Editing a two-helix binder against a YCII-related domain

The most distinctive feature of this site is an arginine on a target helix. It carries a full positive charge at the end of a long, flexible side chain, so a binder can meet it in two ways: with an acidic group at its tip, or with a nonpolar side chain along its stem. The target is a YCII-related domain-containing protein from Pseudomonadota, and the binder is a minibinder of 79 residues.

Target sequence: MTRWVVIFDDNPEMLDVRRKSGAQHLDYLRANSTKILIGGGLRNAPGEPFVGGLWVVEADGRDEIVKLVENDPYYHPEFRSFKILTWGKALEDRTTTL

Starting binder sequence: SGELTPEELAAELEEYIAFLKNQLADLKASKKAAKEMIKKNKENRERYKKMYKLLPRVIKEVKVEIAETKRQLAAVLAQ

Here is the predicted structure of the unmutated complex.
């Protein structure tokens, strides 16, 4: 298992997808919590509309992560793009609860 | 089995109404913030304009869904 991040970039139309599929998206994150360790929405500042999202993922490779992204109720390639990067803690012994 | 009792269905509808109300509050706050940012954030101004133009419809749709879900709940409770 390698640790990755997925960074989502949303256009404004994604706000309607979030409205339509919000509950299903939360159910999807719960169902995949062993792989999608934590996920959340991104805003440019507190209270502003969502502009994207971020996942921290443990997976064996990029192809598995692409499938996780494509199966998400929020998946909408016309309104949302994503970037998959590996990620590691700068301080290896640092832990925290979110 | 797979069929909800009236009590279970009412609880699910109540949870969904709460989810929608939280979504509505966030959308309203986001619309207000987007309006302010049209002037303040030149680099993202066009995105904020599009968001501000879109959000009234998104908000209306959530309000409609709250009303519809409340009617479903009332029907279940009247059984």
């Amino acid at each position: 298992m390698t640790r990755w991040v997925v960074i989502f970039d949303d256009n404004p139309e994604m706000l309607d997808v979030r409205r339509k599929s919000g509950a299903q998206h939360l159910d999807y994150l719960r169902a995949n919590s062993t792989k999608i360790l934590i996920g959340g929405g991104l805003r440019n500042a507190p209270g502003e509309p969502f502009v994207g999202g971020l996942w921290v993922v443990e997976a064996d490779g990029r192809d598995e992560i692409v499938k996780l992204v494509e199966n998400d109720p929020y998946y909408h390639p016309e309104f949302r793009s994503f970037k998959i990067l590996t990620w590691g803690k700068a301080l290896e012994d640092r832990t925290t609860t979110l | 089995s797979g069929e909800l009792t009236p009590e279970e269905l009412a609880a699910e509808l109540e949870e969904y109404i709460a989810f929608l109300k939280n979504q509505l509050a966030d959308l309203k706050a986001s619309k207000k913030a987007a309006k302010e940012m049209i002037k303040k954030n030149k680099e993202n101004r066009e995105r904020y304009k599009k968001m501000y133009k879109l959000l009234p419809r998104v908000i209306k749709e959530v309000k409609v869904e709250i009303a519809e879900t409340k009617r479903q709940l009332a029907a279940v409770l009247a059984q």

That arginine is R19 of the target. Around it lie a helical surface, including target P12, L15, D16, G22, A23 and L26, and a loop region with target R43, N44, E48 and P49. The starting binder laid two helices across this site. On helix 1, F19 packed against target G22, A23 and L26, D26 formed a salt bridge with target R43, and S30 sat against target P49. On helix 2, M51 packed on target P12, L15 and P49, while V58, E61 and V62 gathered around target R19.

Nothing here was measured in a laboratory: the structures and the effects of the edits all come from a structure prediction model. Each design below was compared with the incumbent, the best design up to that point, and replaced it only if predicted to be better.

The first design carried E61R, on helix 2. The edit was predicted to be strongly harmful, and the incumbent stayed. E61 had packed on target R19 and paired with it in a salt bridge; for R61 the model gave no dependable placement. A likely reason is charge: the edit put a positive group where a negative one had faced a positive target residue.

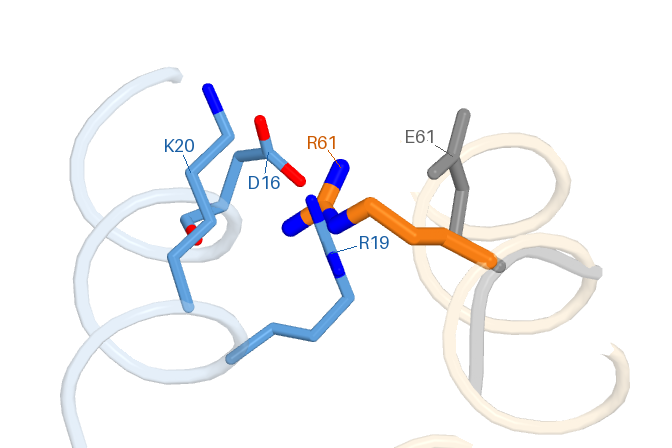
E61R on the binder, laid onto the earlier design's pose, with the old side chain in gray, the new one in orange and target D16, R19 and K20 in blue. Throughout, dashed lines are the polar contacts of just the one model drawn; some don't hold up in repeat predictions, and the text doesn't count them.

Next came S30I, on helix 1. Predicted binding was weaker, so the incumbent was kept. S30 had hydrogen-bonded to target R43 and packed on target P49, and the modelled position of I30 was too uncertain to read new contacts from. Isoleucine is bulkier than serine and cannot form that side-chain hydrogen bond, which may be why it suited the spot less well.

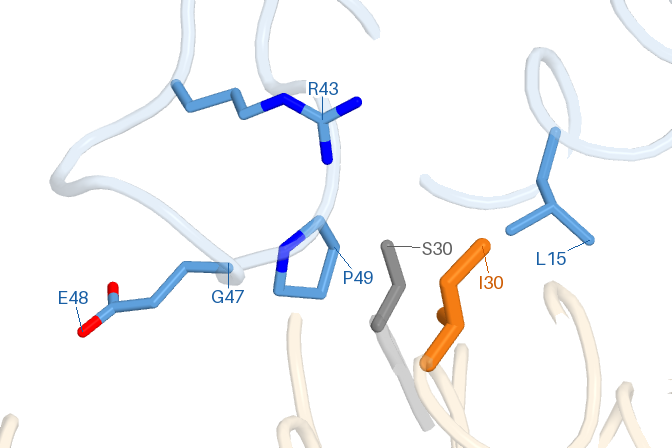
S30I on the binder, with target L15, R43, G47, E48 and P49.

The following design joined two helix 2 edits, Y48H/K50N. Together they were predicted to diminish binding greatly, and neither was carried forward. Y48 had hydrogen-bonded to target N44 and E48 and packed on E48, while K50 had packed on target P12. Neither replacement was placed reliably. Both new side chains are smaller, so lost contact is a plausible cause, but the pair does not show which edit did the damage.

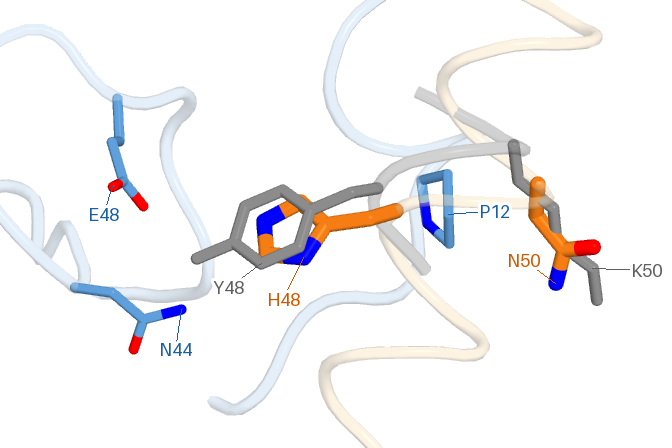
Y48H/K50N on the binder, with target P12, N44 and E48.

F19Y changed one aromatic residue on helix 1 into another. It was predicted to boost binding, and this design became the incumbent. Y19 kept the packing of F19 on target G22, A23 and L26 and added a hydrogen bond to the backbone of target A23. Elsewhere, Q23 lost a hydrogen bond to the backbone of target R18, and S30 lost its bond to target R43. The gain probably reflects the added hydroxyl, which brought a polar contact without giving up the aromatic ring.

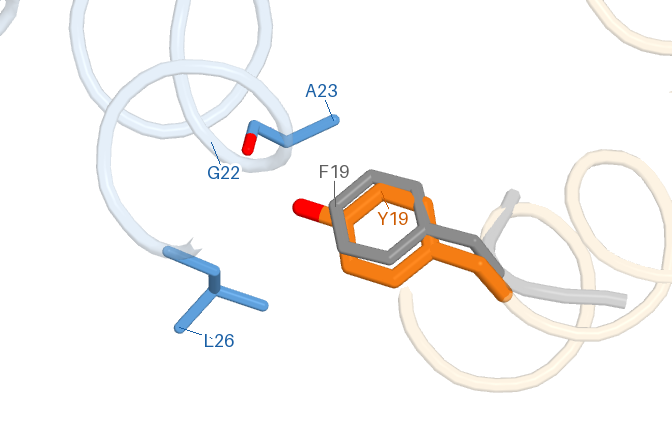
F19Y on the binder, with target G22, A23 and L26.

With Y19 in place, R47A was tried on helix 2. Predicted binding was improved again, and A47 joined the incumbent. R47 had hydrogen-bonded to the backbone of target D10; A47 made only a marginal contact with target P12. On contacts alone this looks like a loss, so they do not explain the gain. What the result does suggest is that the arginine's visible bond was not essential.

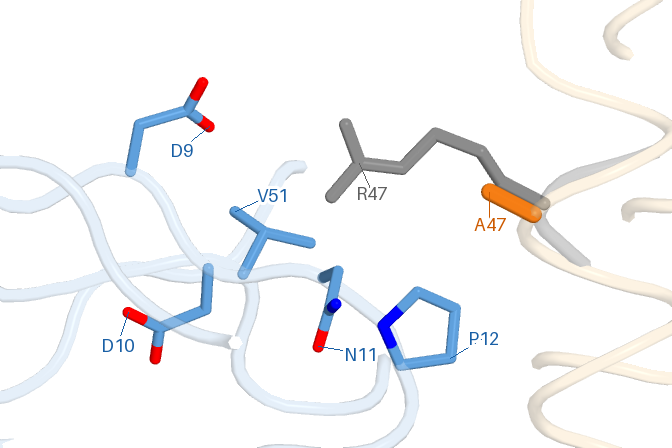
R47A on the binder, with target D9, D10, N11, P12 and V51.

D26L, on helix 1, was predicted to be very harmful, and D26 was retained. The aspartate had formed a salt bridge with target R43, and no trustworthy position emerged for L26. Leucine has no charge to offer an arginine, so the loss of that pairing is the likeliest explanation.

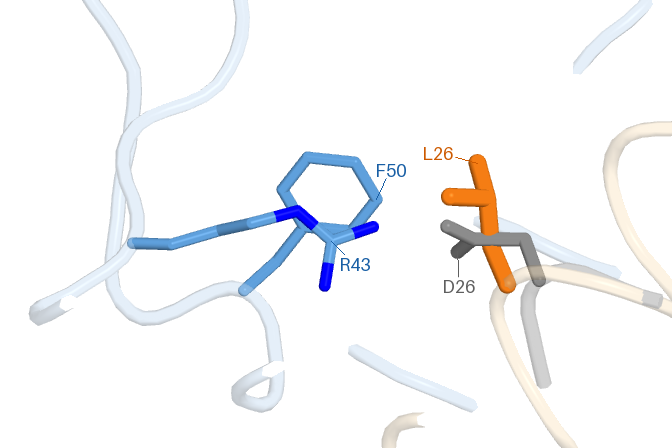
D26L on the binder, with target R43 and F50.

Attention returned to position 30 with S30P. Predicted binding was much weaker, and the incumbent stood. In this incumbent S30 packed on target E48 and P49, without the earlier bond to R43. P30 could not be placed with confidence. Proline generally fits poorly in the middle of a helix, so the edit may have disturbed helix 1 itself as well as the contact.

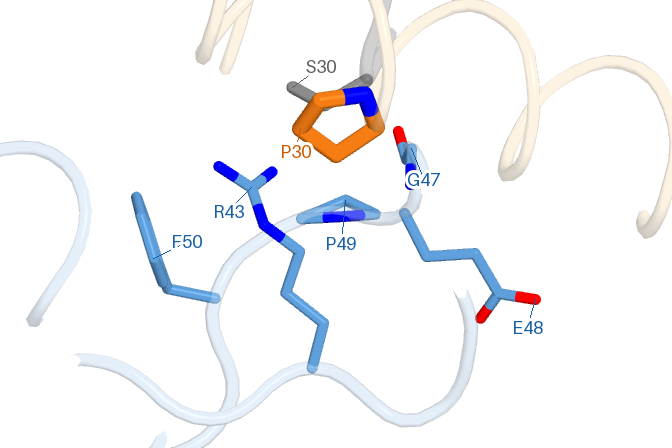
S30P on the binder, laid onto the earlier design's pose, with target R43, G47, E48, P49 and F50.

S30L put a larger nonpolar side chain at the same place. It too was predicted to be strongly harmful and was dropped. The serine's packing on target E48 and P49 gave way to a leucine with no clear modelled position. Since the nearby target proline might seem to invite a nonpolar partner, size is the more likely problem: there may be little room here.

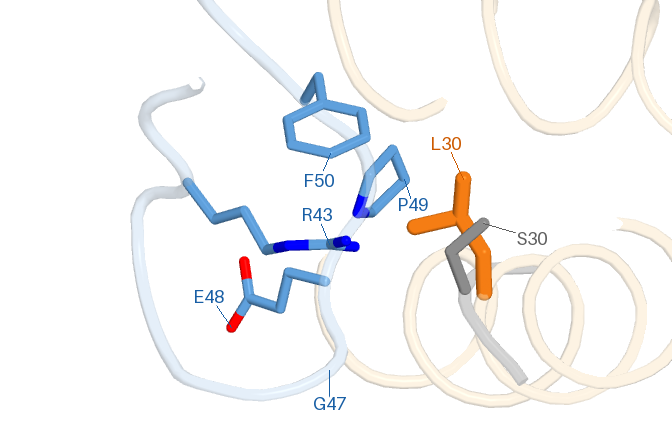
S30L on the binder, laid onto the earlier design's pose, with target R43, G47, E48, P49 and F50.

Y19V then tested the aromatic position on helix 1. The edit was predicted to diminish binding severely, so Y19 remained. The tyrosine had packed on target A23 and L26 and hydrogen-bonded to the backbone of A23, whereas V19 had no reliable pose. Valine is nonpolar but much smaller, and it has no hydroxyl; it probably could not replace either contribution.

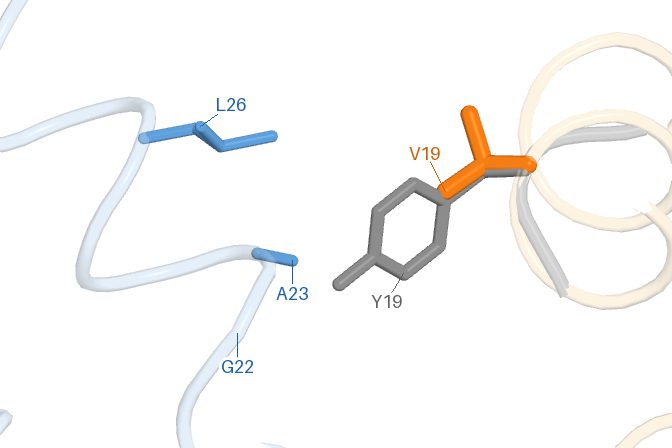
Y19V on the binder, laid onto the earlier design's pose, with target G22, A23 and L26.

S30H brought a polar ring to position 30. Predicted binding was greatly reduced, and S30 was kept. The serine had packed on target E48 and P49; the model was unsure where H30 would go. Histidine can hydrogen-bond, so polarity alone does not seem to be enough here, and its extra bulk is again a reasonable suspect.

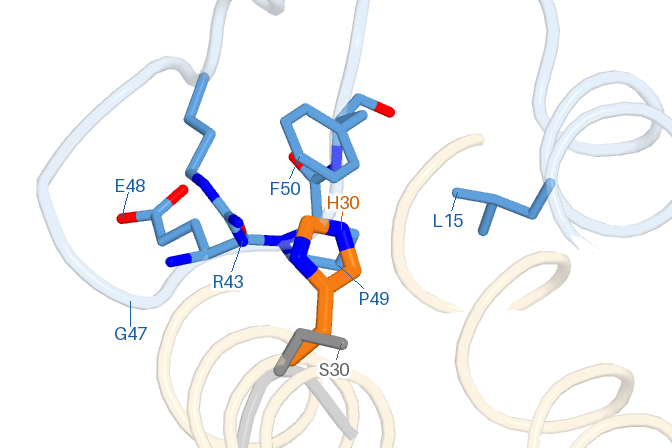
S30H on the binder, laid onto the earlier design's pose, with target L15, R43, G47, E48, P49 and F50.

L54Y/R57A altered two helix 2 residues at once. The pair was predicted to be highly harmful, and the incumbent was unchanged. L54 had made only slight contact with target P12, E13 and L15, while R57 had formed a salt bridge with target D16, though it also lay near the like-charged R19. Neither new residue was placed securely. Losing the charge at 57 could account for the drop, but the larger side chain at 54 could also have contributed.

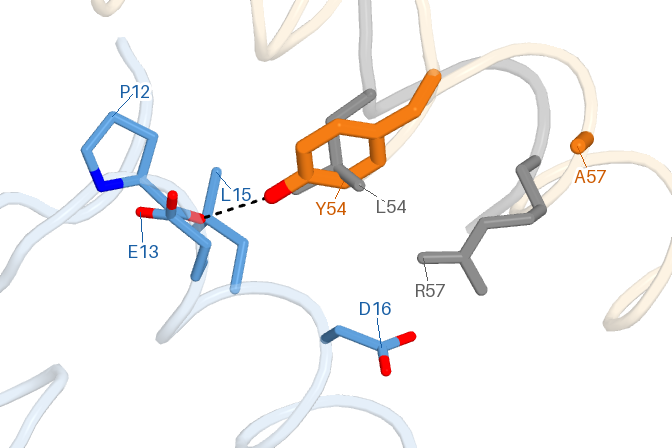
L54Y/R57A on the binder, with target P12, E13, L15 and D16.

Y19H/S30E changed two helix 1 positions together. Predicted binding was far weaker, and both original residues stayed. Y19 had supplied its packing on target A23 and L26 and its bond to the A23 backbone, and S30 had packed on target E48 and P49. The model settled on no position for H19 or E30. E30 would place a negative charge near target E48, a possible penalty, but the double edit leaves the blame unassigned.

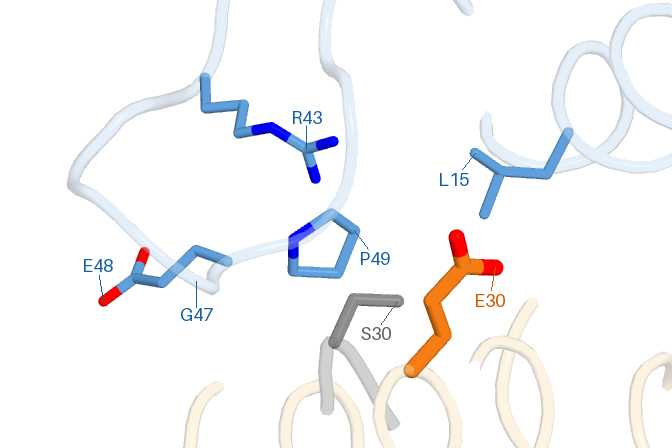
S30E, from the Y19H/S30E design, with target L15, R43, G47, E48 and P49.

V58A trimmed a side chain on helix 2. The edit was predicted to be strongly harmful and was not adopted. V58 had packed on target D16 and R19; A58 still packed on R19 but no longer on D16. Nearby, L55 lost its packing on target L15 and S30 its packing on target E48, although L54 gained packing on target P12. The smaller side chain may simply have filled the interface less well.

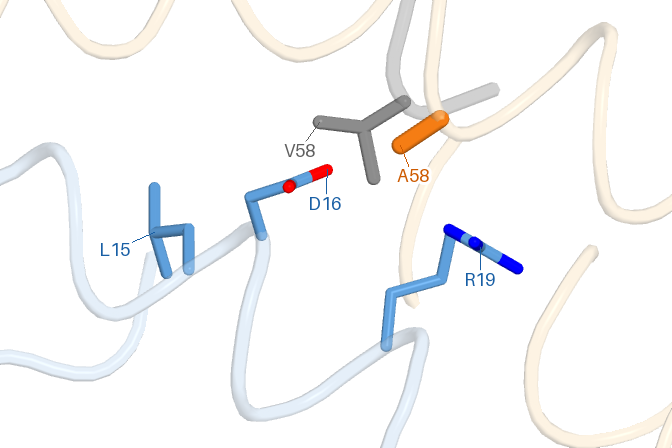
V58A on the binder, with target L15, D16 and R19.

P56F/V58N combined an edit away from the target with a new one at position 58. Together they were predicted to be helpful, and both entered the incumbent. Neither P56 nor F56 had a steady target contact. N58 kept packing on target R19, gave up D16, and hydrogen-bonded to the backbone of target L15. Q23 gained packing on R19 and a bond to its backbone, and S30 regained its bond to target R43 while losing its packing on E48. The polar contact made by N58 may have helped, but F56 could also have contributed, and no design separated them.

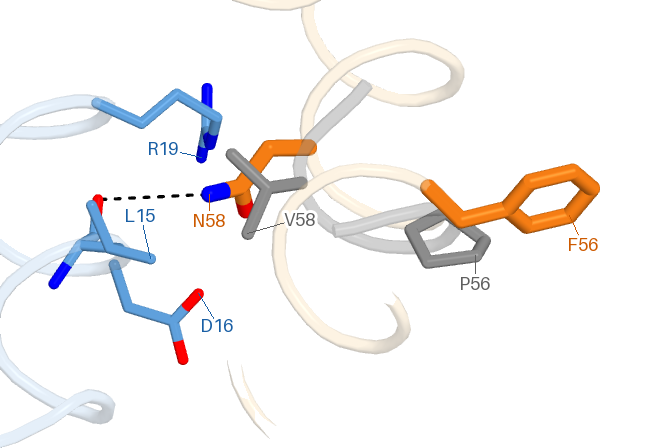
P56F/V58N on the binder, with target L15, D16 and R19.

V62Q, near the end of helix 2, followed. It was predicted to be very harmful, leaving V62 in place. The valine had packed on target R19, and Q62 had no settled pose. Replacing a nonpolar side chain with a polar one probably weakened the packing along the arginine.

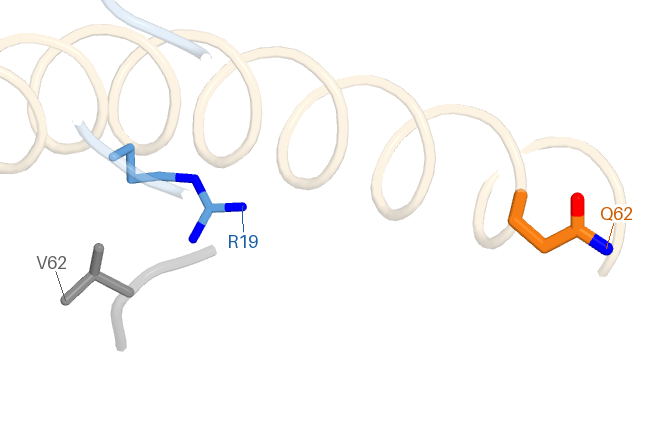
V62Q on the binder, laid onto the earlier design's pose, with target R19.

The same edit returned with a partner in E12K/V62Q. Predicted binding was again far weaker, and neither edit was kept. E12, on helix 1, had no steady contact with the target, while V62 still packed on target R19; neither replacement was placed firmly. V62Q had been strongly harmful alone, so it could explain this result, and E12K at least did not rescue it. The effect of E12K by itself remains unknown.

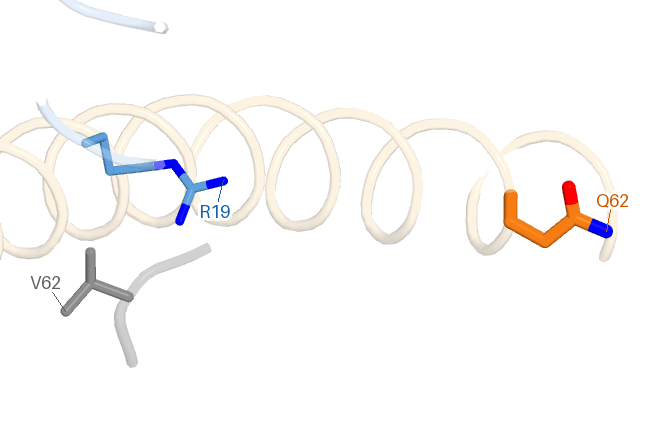
V62Q, from the E12K/V62Q design, laid onto the earlier design's pose, with target R19.

M37Q exchanged a nonpolar side chain on helix 1 for a polar one. Predicted binding was essentially unchanged, and the incumbent kept M37. Both M37 and Q37 packed on target E48. The two side chains are similar in length, which may be why the contact survived.

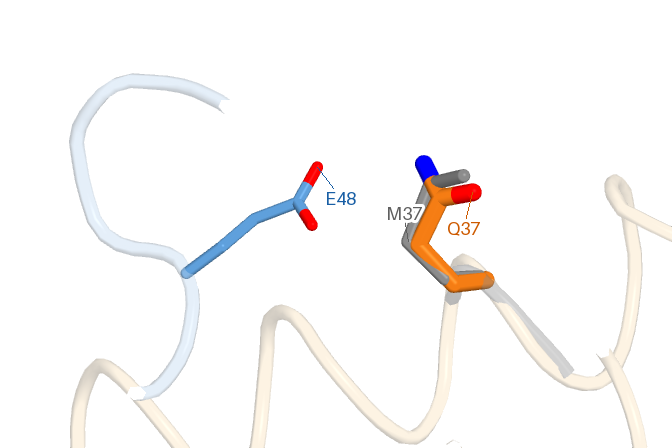
M37Q on the binder, with target E48.

E65R reversed a charge on helix 2. It was predicted to reduce binding drastically, and E65 was retained. The glutamate had formed a salt bridge with target R19, and R65 could not be positioned dependably. Putting a positive charge near the target arginine probably replaced attraction with repulsion.

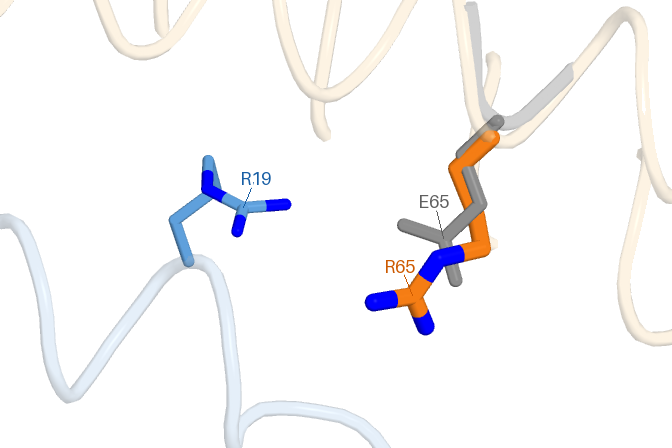
E65R on the binder, laid onto the earlier design's pose, with target R19.

The overall best was therefore the P56F/V58N design, which also carried F19Y and R47A. It was predicted to bind far better than the starting binder.

Final binder sequence: SGELTPEELAAELEEYIAYLKNQLADLKASKKAAKEMIKKNKENREAYKKMYKLLFRNIKEVKVEIAETKRQLAAVLAQ

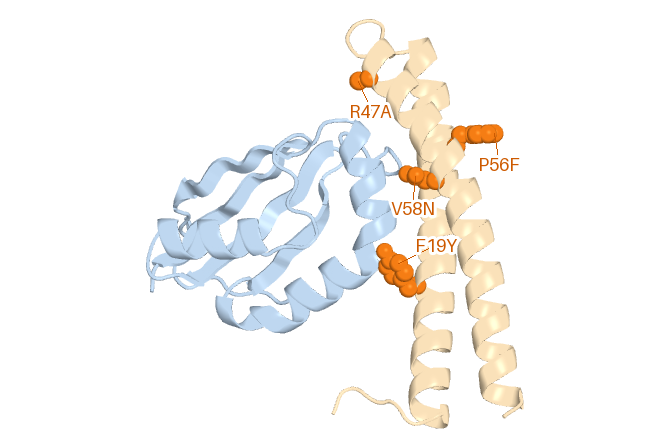
The whole final complex, with the target in pale blue, the binder in pale orange, and the side chains at the edited positions 19, 47, 56 and 58 as orange spheres.

What this target wants, as far as the predictions show, is a binder that treats its two arginines carefully. Around target R19 they favor acidic residues at binder positions 61 and 65 and a nonpolar one at 62; a positive charge at 61 or 65, or glutamine at 62, is best avoided. Position 58 favors a side chain that fills more space than alanine, with asparagine promising, though it was tested only alongside P56F. For target R43, they favor keeping aspartate at 26.

Against target G22, A23 and L26, position 19 favors a large aromatic residue, and tyrosine over phenylalanine. Beside target P49, position 30 favors small serine: isoleucine, leucine, proline and histidine all did worse, and glutamate failed only in company with Y19H. Y48 and K50 are safest kept together, as are L54 and R57, because their separate roles were never resolved. M51 spans target P12, L15 and P49, so a nonpolar residue looks sensible there, but it was not tested. Position 37 tolerates methionine or glutamine, and position 47 does not need its arginine. The broader lesson is to match charge and size locally, and not to judge an edit by its count of visible contacts alone.